# Side-chain changes in a minibinder against a PPC domain protein

The target is a PPC domain-containing protein from Bacillales, possibly a single domain of it, and the minibinder has 93 residues. All structures and binding outcomes here are computed predictions, not measurements.

Target sequence: MSKGIFFGKGFGRAIVINLTKGDKLLESIRDRLKEEGIKDAVVFGAVGSMQKLVYHLPTSMGPTSEDKFLTIEGDGPVELGSLSGNIIDGEPHLHIVAQDKKGNYIGHLEEGTEVLFLAEIILAEIESLNIHRVQNEHGVAYLSEK

Starting design: MSAEERRKAEEELQKIINQMLRKAERFMETLSDQFSDEVKAYARKVIKIARNPNGLEEAYKELDNFPDKDSALYSYLKRTLEQLIKQKEKLLN

Predicted starting complex, target first:
Amino acid sequence: MSKGIFFGKGFGRAIVINLTKGDKLLESIRDRLKEEGIKDAVVFGAVGSMQKLVYHLPTSMGPTSEDKFLTIEGDGPVELGSLSGNIIDGEPHLHIVAQDKKGNYIGHLEEGTEVLFLAEIILAEIESLNIHRVQNEHGVAYLSEK
Amino acid sequence: MSAEERRKAEEELQKIINQMLRKAERFMETLSDQFSDEVKAYARKVIKIARNPNGLEEAYKELDNFPDKDSALYSYLKRTLEQLIKQKEKLLN
Repeated sequence: MSKGIFFGKGFGRAIVINLTKGDKLLESIRDRLKEEGIKDAVVFGAVGSMQKLVYHLPTSMGPTSEDKFLTIEGDGPVELGSLSGNIIDGEPHLHIVAQDKKGNYIGHLEEGTEVLFLAEIILAEIESLNIHRVQNEHGVAYLSEK
Repeated sequence: MSAEERRKAEEELQKIINQMLRKAERFMETLSDQFSDEVKAYARKVIKIARNPNGLEEAYKELDNFPDKDSALYSYLKRTLEQLIKQKEKLLN
């Protein structure tokens, strides 16, 4: 049984991704890293703004998360306050903290999120990390060695 | 792999497929106003194919005909099917 701890050999390249109006936030991060052959990375942070935010949060204590998906759009700019998470085996798992004039939004970043003015994302490649995510029968993903 | 071991792995895989496709359906239904009827109908077709025994690869190829590849629904389905195909390979190989 895995102990739930995994090791790489350290960090590789520092990565800057610059996005502009209309770019898809999650999809662009995934695609640009894929194009460069980068499968494993950590997000150090991001700054920017969004014209549309799509995210989810769990609504259940288990065994399924019963995710609630939400969209914030059409009521002014949404400021990107924080982006955290990782890319493992090419698959991003990112959480976002965002704010507009009506409230704060925190959760799991989803496809469909669009940049307003710009987004600048700083990442570092993780070297020799041989893990991936596997889903159980309840749709919960866990890290596992390849 | 014995025939019994393969049968059990295929049953496990099908449970995983069904749960992950249910998540995709929830994404589509919750955000329904963002997608045209044509896009949603096509997504349902892809999901139906994916639920068939050994249907993941066929569903993935069917995405080539998706009516709007800039749609968040396309991106979500593509990611979901790719993850499931990888997990199938691990479970059955």

The starting design sits on the target mainly through two helices. Helix 1 runs from the target's Gln135–Gly139 segment, across Phe69, to Lys52 and Thr71. Helix 4 crosses a charged patch that includes target Arg30, Glu91, Glu110 and Glu111, then reaches target His132 and Val134.

Each trial changes the reference, the best design so far, and is compared with it. The starting design is the first reference, and all changes are to binder residues.

## 1. Arg26His

Binder Arg26, in helix 1, forms a salt bridge with target Glu66. Evaluated with Arg26His, the binder is predicted to bind about as strongly as the reference, which stays. His26 hydrogen-bonds to the backbone of target Asp67 and rests against Phe69, perhaps offsetting the lost bridge.

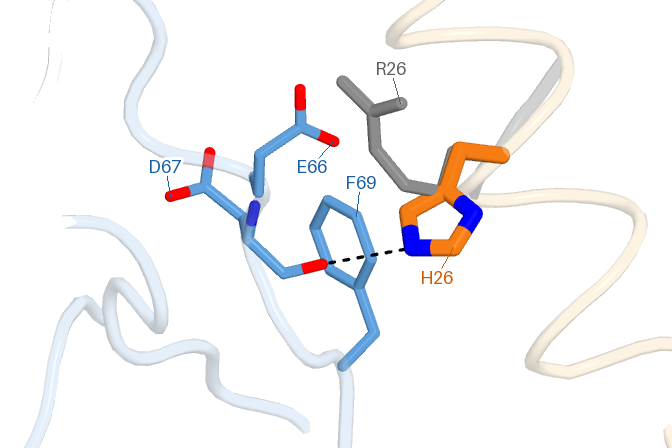
Arg26His, with the old side chain in gray, the new one in orange, and target Glu66, Asp67 and Phe69 in blue. In every panel, a dashed line is a polar contact in that particular model; some don't hold up in repeat predictions, and the text doesn't count them.

## 2. Ala72Ile

Binder Ala72, in helix 4, lies against target Glu111. If the binder undergoes Ala72Ile, its complex is expected to form less readily. No reliable pose emerges, but a branched side chain may be too bulky for so close an approach.

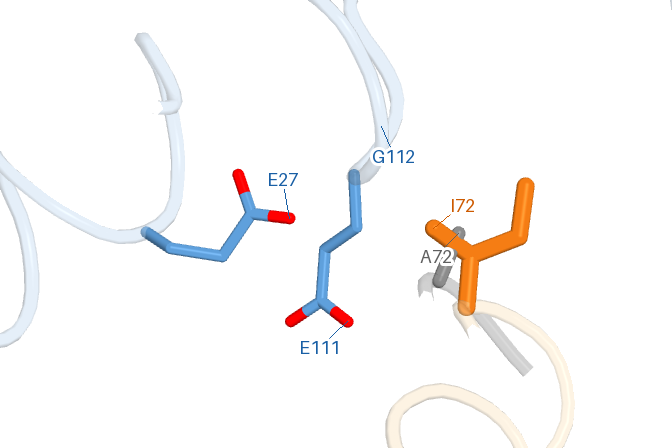
Ala72Ile beside target Glu27, Glu111 and Gly112.

## 3. Gln19Ala

Binder Gln19, in helix 1, contacts the target's Glu137–Gly139 loop and hydrogen-bonds to the backbone of its His138. When Gln19Ala is applied, predicted binding strengthens, and the change is carried forward.

Ala19 touches only target His138, and binder Gln34 loses its hydrogen bond to target Thr71. These losses do not explain the gain. Possibly alanine helps by favoring the helix and leaving the loop more room.

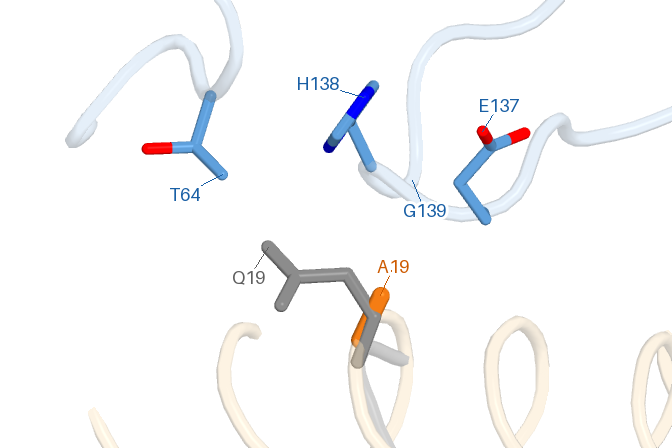
Gln19Ala with target Glu137, His138 and Gly139.

## 4. Gln87Tyr

Binder Gln87, in helix 4, lies along target Val134 and Gln135 and hydrogen-bonds to the latter's backbone. The computed affinity of Gln87Tyr comes out behind the reference. Tyr87 still touches target Gln135 but gives up Val134 and the hydrogen bond. Contacts gained elsewhere apparently cannot replace an amide paired with the strand's backbone.

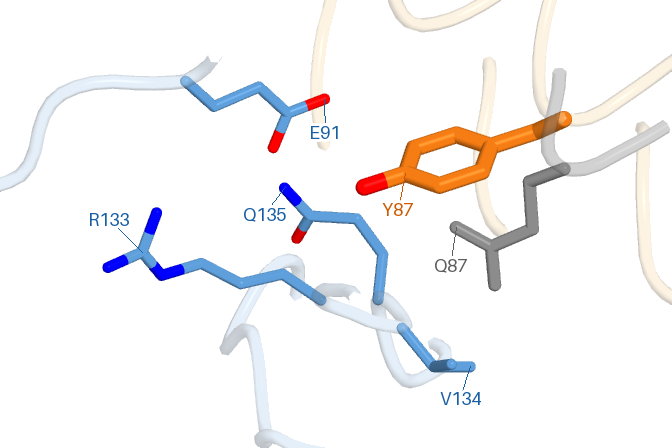
Gln87Tyr near target Arg133, Val134 and Gln135.

## 5. Phe27Val

Binder Phe27, in helix 1, sits against target Phe69. The predicted verdict on Phe27Val is detrimental. Val27 still reaches that ring, but contacts shift elsewhere, and binder Gln34 loses its hydrogen bond to target Lys52. The smaller side chain probably covers the ring less well and lets the binder settle differently.

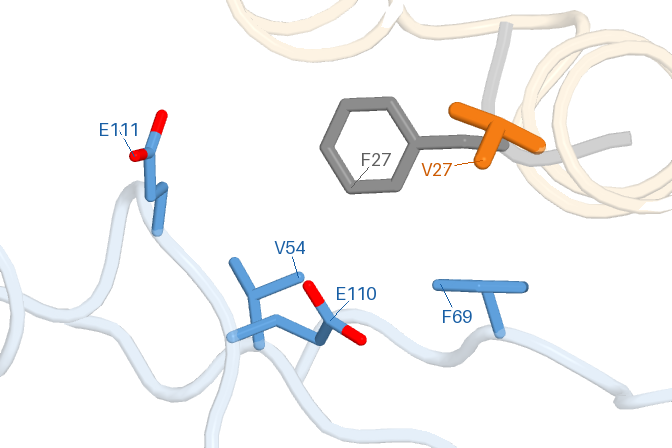
Phe27Val with target Val54, Phe69, Glu110 and Glu111.

## 6. Gln87His

Binder Gln87 contacts target Val134 and Gln135, with a hydrogen bond to the Gln135 backbone. Evaluated with Gln87His, the binder is predicted to bind more weakly than the reference. His87 keeps only the contact with target Val134. Histidine and tyrosine both lose the backbone bond, which suggests that glutamine's reach and geometry matter here.

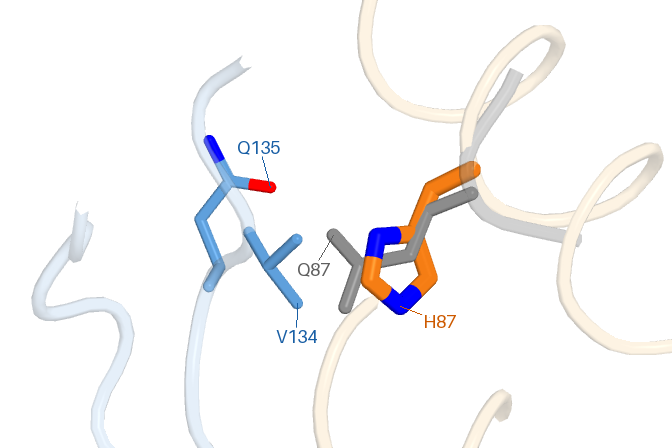
Gln87His beside target Val134 and Gln135.

## 7. Arg79Trp

Binder Arg79, in helix 4, forms salt bridges with target Glu91, Glu110 and Glu111, though it lies near the like charge of target Arg30. With Arg79Trp, the complex is expected to form far less readily. The variant cannot be placed with confidence. A bulky, neutral indole probably suits this acidic cluster much less than a flexible, positive side chain does.

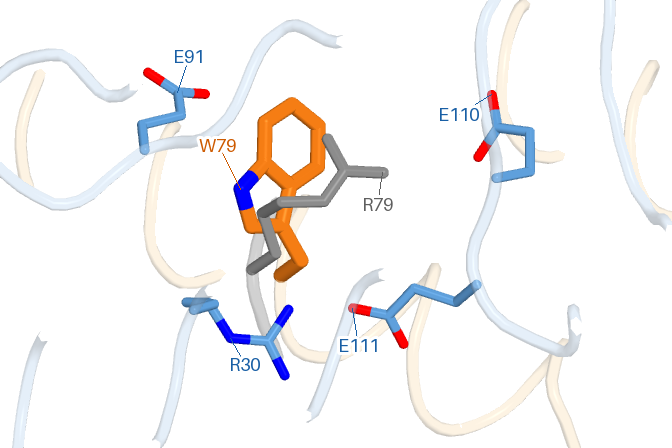
Arg79Trp among target Arg30, Glu91, Glu110 and Glu111.

## 8. Tyr76Gly

Binder Tyr76, in helix 4, only grazes target Phe69, Glu110 and Glu111. When Tyr76Gly is applied, modelled binding weakens. Gly76 makes no lasting contact, and binder Ala72 and Ser75 stop packing against target Glu111, although Ser75 gains a hydrogen bond to it. Glycine may loosen the helix, or the ring may have supported its neighbors.

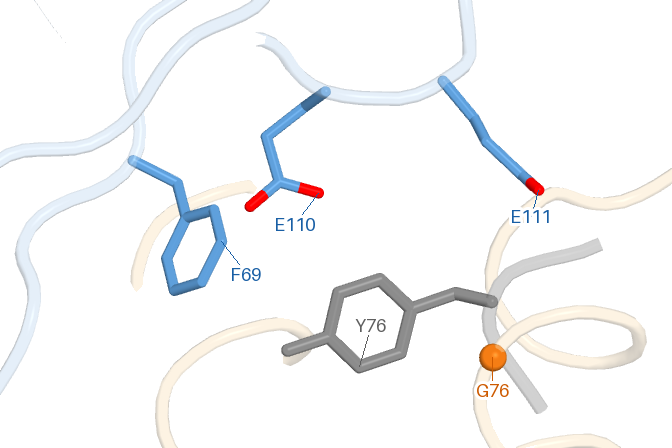
Tyr76Gly near target Phe69, Glu110 and Glu111.

## 9. Gln34Trp

Binder Gln34, in helix 1, hydrogen-bonds to target Lys52 and touches Thr71. The predicted affinity of Gln34Trp comes out far behind the reference. Its pose is uncertain, but tryptophan lacks the amide oxygen that can accept a bond from lysine, and it may also crowd these target strands.

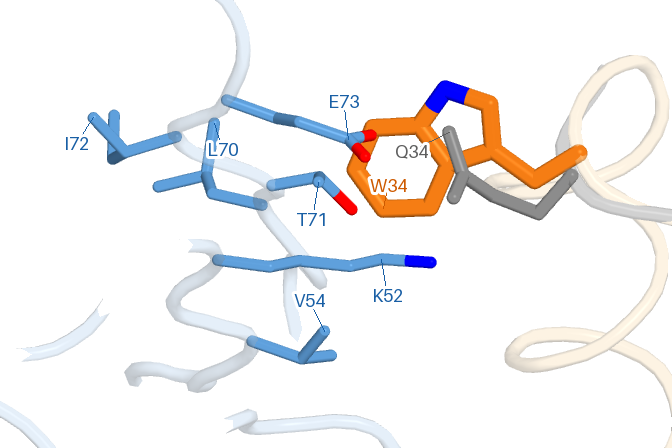
Gln34Trp, overlaid on the earlier design's pose, with target Lys52, Val54, Leu70 and Thr71.

## 10. Leu31Phe

Binder Leu31, in helix 1, nestles against target Phe69 and Leu70. The computed verdict on Leu31Phe is strongly detrimental. There is no dependable pose to inspect. Since both side chains are hydrophobic, the likely problem is the ring's size and rigid shape.

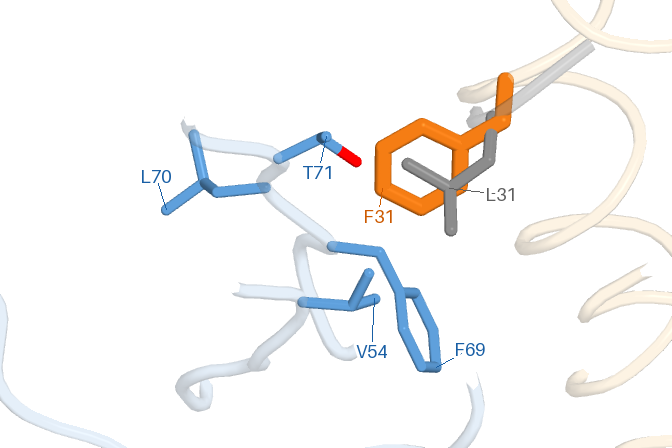
Leu31Phe beside target Val54, Phe69, Leu70 and Thr71.

## 11. Phe27Gln

Binder Phe27 packs against the aromatic Phe69 of the target. Evaluated with Phe27Gln, the binder is predicted to bind far more weakly than the reference, and no trustworthy pose results. Valine's smaller penalty suggests that this position needs a nonpolar surface first, and benefits further from a broad ring.

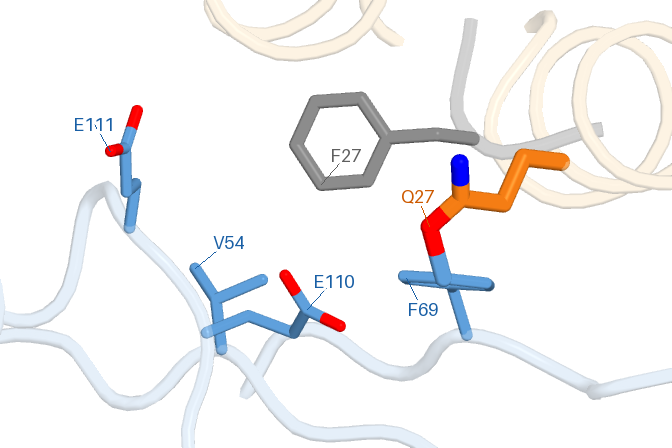
Phe27Gln with target Val54, Phe69, Glu110 and Glu111.

## 12. Lys90Tyr

Binder Lys90, in helix 4, leans on target His132 and hydrogen-bonds to it and to the backbone of target Glu145. If the binder undergoes Lys90Tyr, its complex is expected to form more readily. The change joins Gln19Ala in the reference.

Tyr90 covers target His132 and Val134. Binder Gln34 regains its bond to target Thr71, while binder Tyr76 and Arg79 settle against target Glu111. A ring spread over this partly nonpolar surface seems worth more than the flexible lysine's hydrogen bonds.

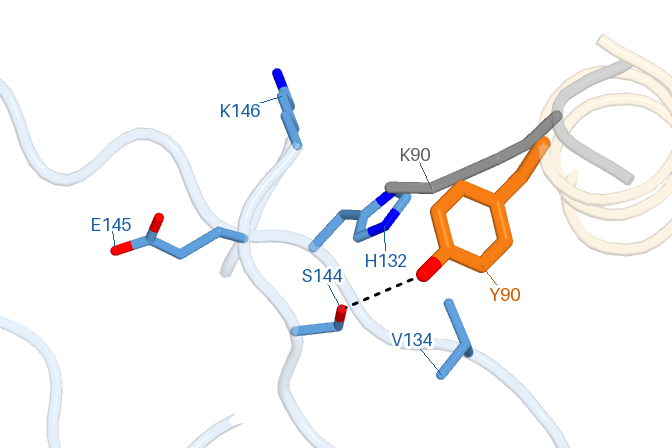
Lys90Tyr near target His132, Val134 and Glu145.

## 13. Glu12Leu

Binder Glu12, in helix 1, has no consistent contact with the target. When Glu12Leu is applied, predicted binding persists about unchanged, and the change is not kept. Leu12 reaches target Glu137, while binder Gln87 loses its packing against target Gln135. Leucine probably gains little from a charged loop residue at the rim.

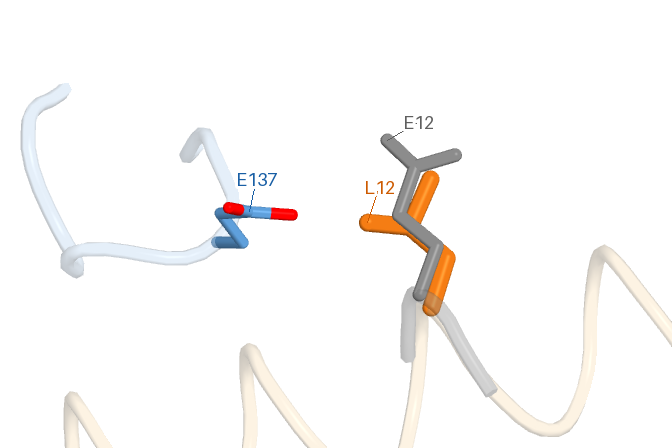
Glu12Leu beside target Glu137.

## 14. Lys23Leu

Binder Lys23, in helix 1, lies against target Gly139 and hydrogen-bonds to its backbone. The modelled affinity of Lys23Leu comes out far behind the reference. Leu23 merely brushes target Asp67 and Gly139, and binder Gln87 no longer packs against target Gln135. Leucine's side chain is shorter and cannot donate a hydrogen bond, so the change likely removes an anchor to the loop.

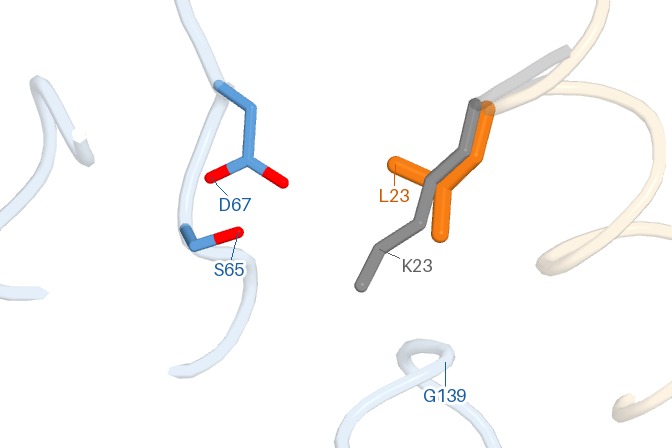
Lys23Leu with target Ser65, Asp67 and Gly139.

## 15. Arg26Met

Binder Arg26 now has both a salt bridge to target Glu66 and a hydrogen bond to the backbone of target Asp67. The predicted verdict on Arg26Met is inconsequential, so arginine stays. Met26 only skims target Phe69. Together with the histidine result, this suggests that arginine's polar contacts add little net benefit, perhaps because water competes for them.

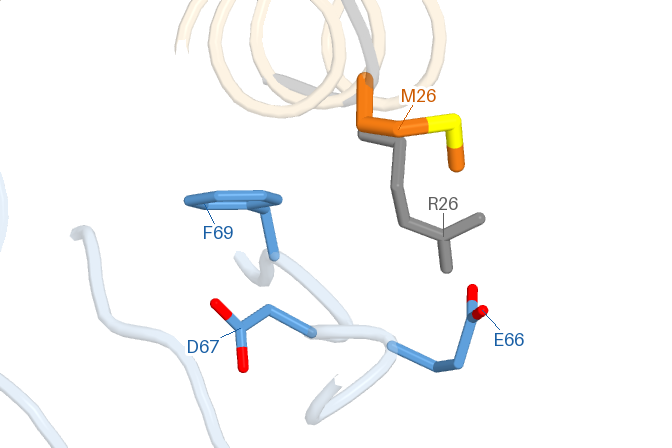
Arg26Met near target Glu66, Asp67 and Phe69.

## 16. Gln83Tyr

In the reference, binder Gln83 of helix 4 lightly touches target Glu91 and Gln135. Evaluated with Gln83Tyr, the binder is predicted to bind more weakly.

Tyr83 contacts target Glu91 and Arg133 and hydrogen-bonds to the latter's backbone, while binder Glu82 gains salt bridges to target Arg30 and Lys34. However, binder Lys15 and Ala19 lose hold of target Glu137 and His138. The larger ring may improve the fit of helix 4 at the expense of helix 1.

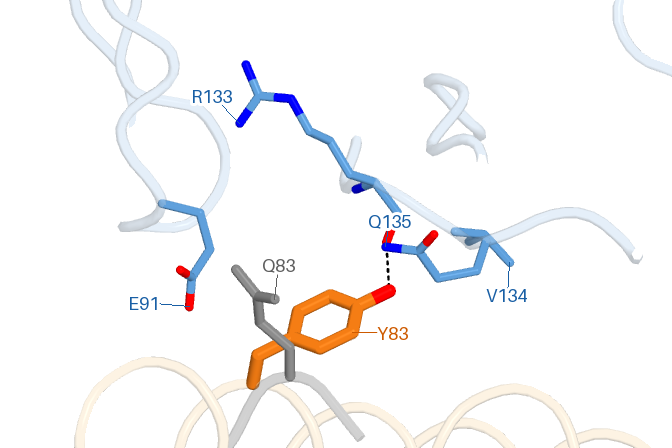
Gln83Tyr with target Glu91, Arg133, Val134 and Gln135.

## 17. Thr30His

Binder Thr30, in helix 1, makes only glancing contact with target Phe69. If the binder undergoes Thr30His, its complex is expected to form more readily, and the change is kept.

His30 lies against target Lys68 and Phe69 and hydrogen-bonds to the Phe69 backbone. Binder Arg26 also gains contact with target Phe69 and a bond to the backbone of target Glu66. The imidazole probably suits this strand because it offers both a flat packing face and a polar nitrogen.

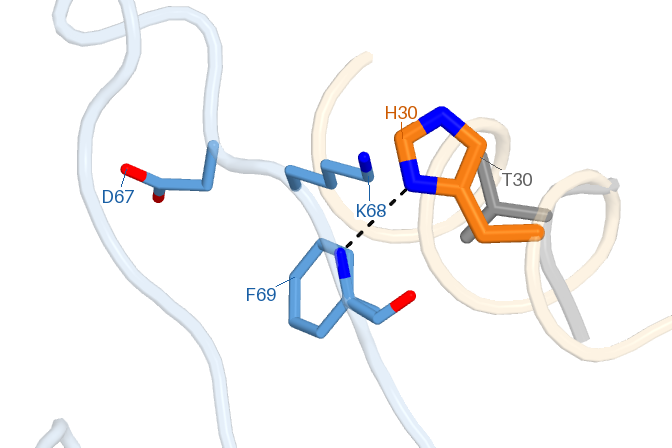
Thr30His beside target Asp67, Lys68 and Phe69.

## The final design

The best design of the series is Gln19Ala/Thr30His/Lys90Tyr. It is predicted to bind far better than the starting design, and its interface is modelled with confidence.

Final sequence: MSAEERRKAEEELQKIINAMLRKAERFMEHLSDQFSDEVKAYARKVIKIARNPNGLEEAYKELDNFPDKDSALYSYLKRTLEQLIKQKEYLLN

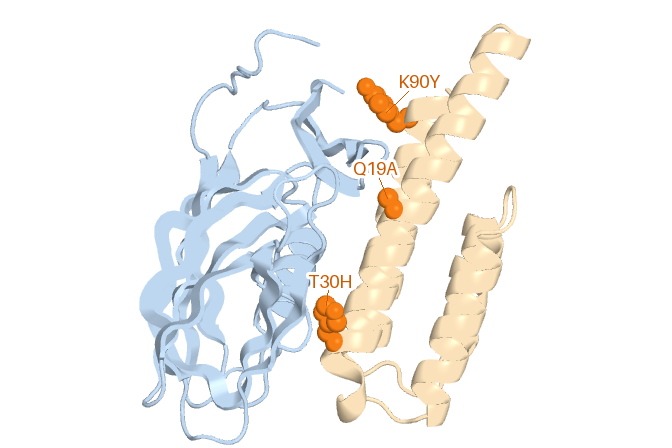
The whole final complex, with the target in pale blue, the binder in pale orange and the Gln19Ala/Thr30His/Lys90Tyr side chains as orange spheres.

## What this target wants from a binder

On binder helix 1, the predictions favor surrounding target Phe69 with an aromatic ring at 27, leucine at 31 and a hydrogen-bonding ring such as histidine at 30. Polar anchors flank this patch: binder Lys23 for the backbone of target Gly139, and binder Gln34 for target Lys52. A small residue is favored at 19, while 12 and 26 tolerate the substitutions tried.

On binder helix 4, they favor a positive Arg79 among the target's glutamates, an amide at 87 for the backbone of target Gln135, and tyrosine at 90 over target His132 and Val134.

The predictions disfavor extra bulk at binder positions 31, 34, 72 and 83, rings at 79 and 87, a smaller or polar residue at 27, leucine at 23 and glycine at 76. Added contacts appear to help only when both helices keep their hold on the target.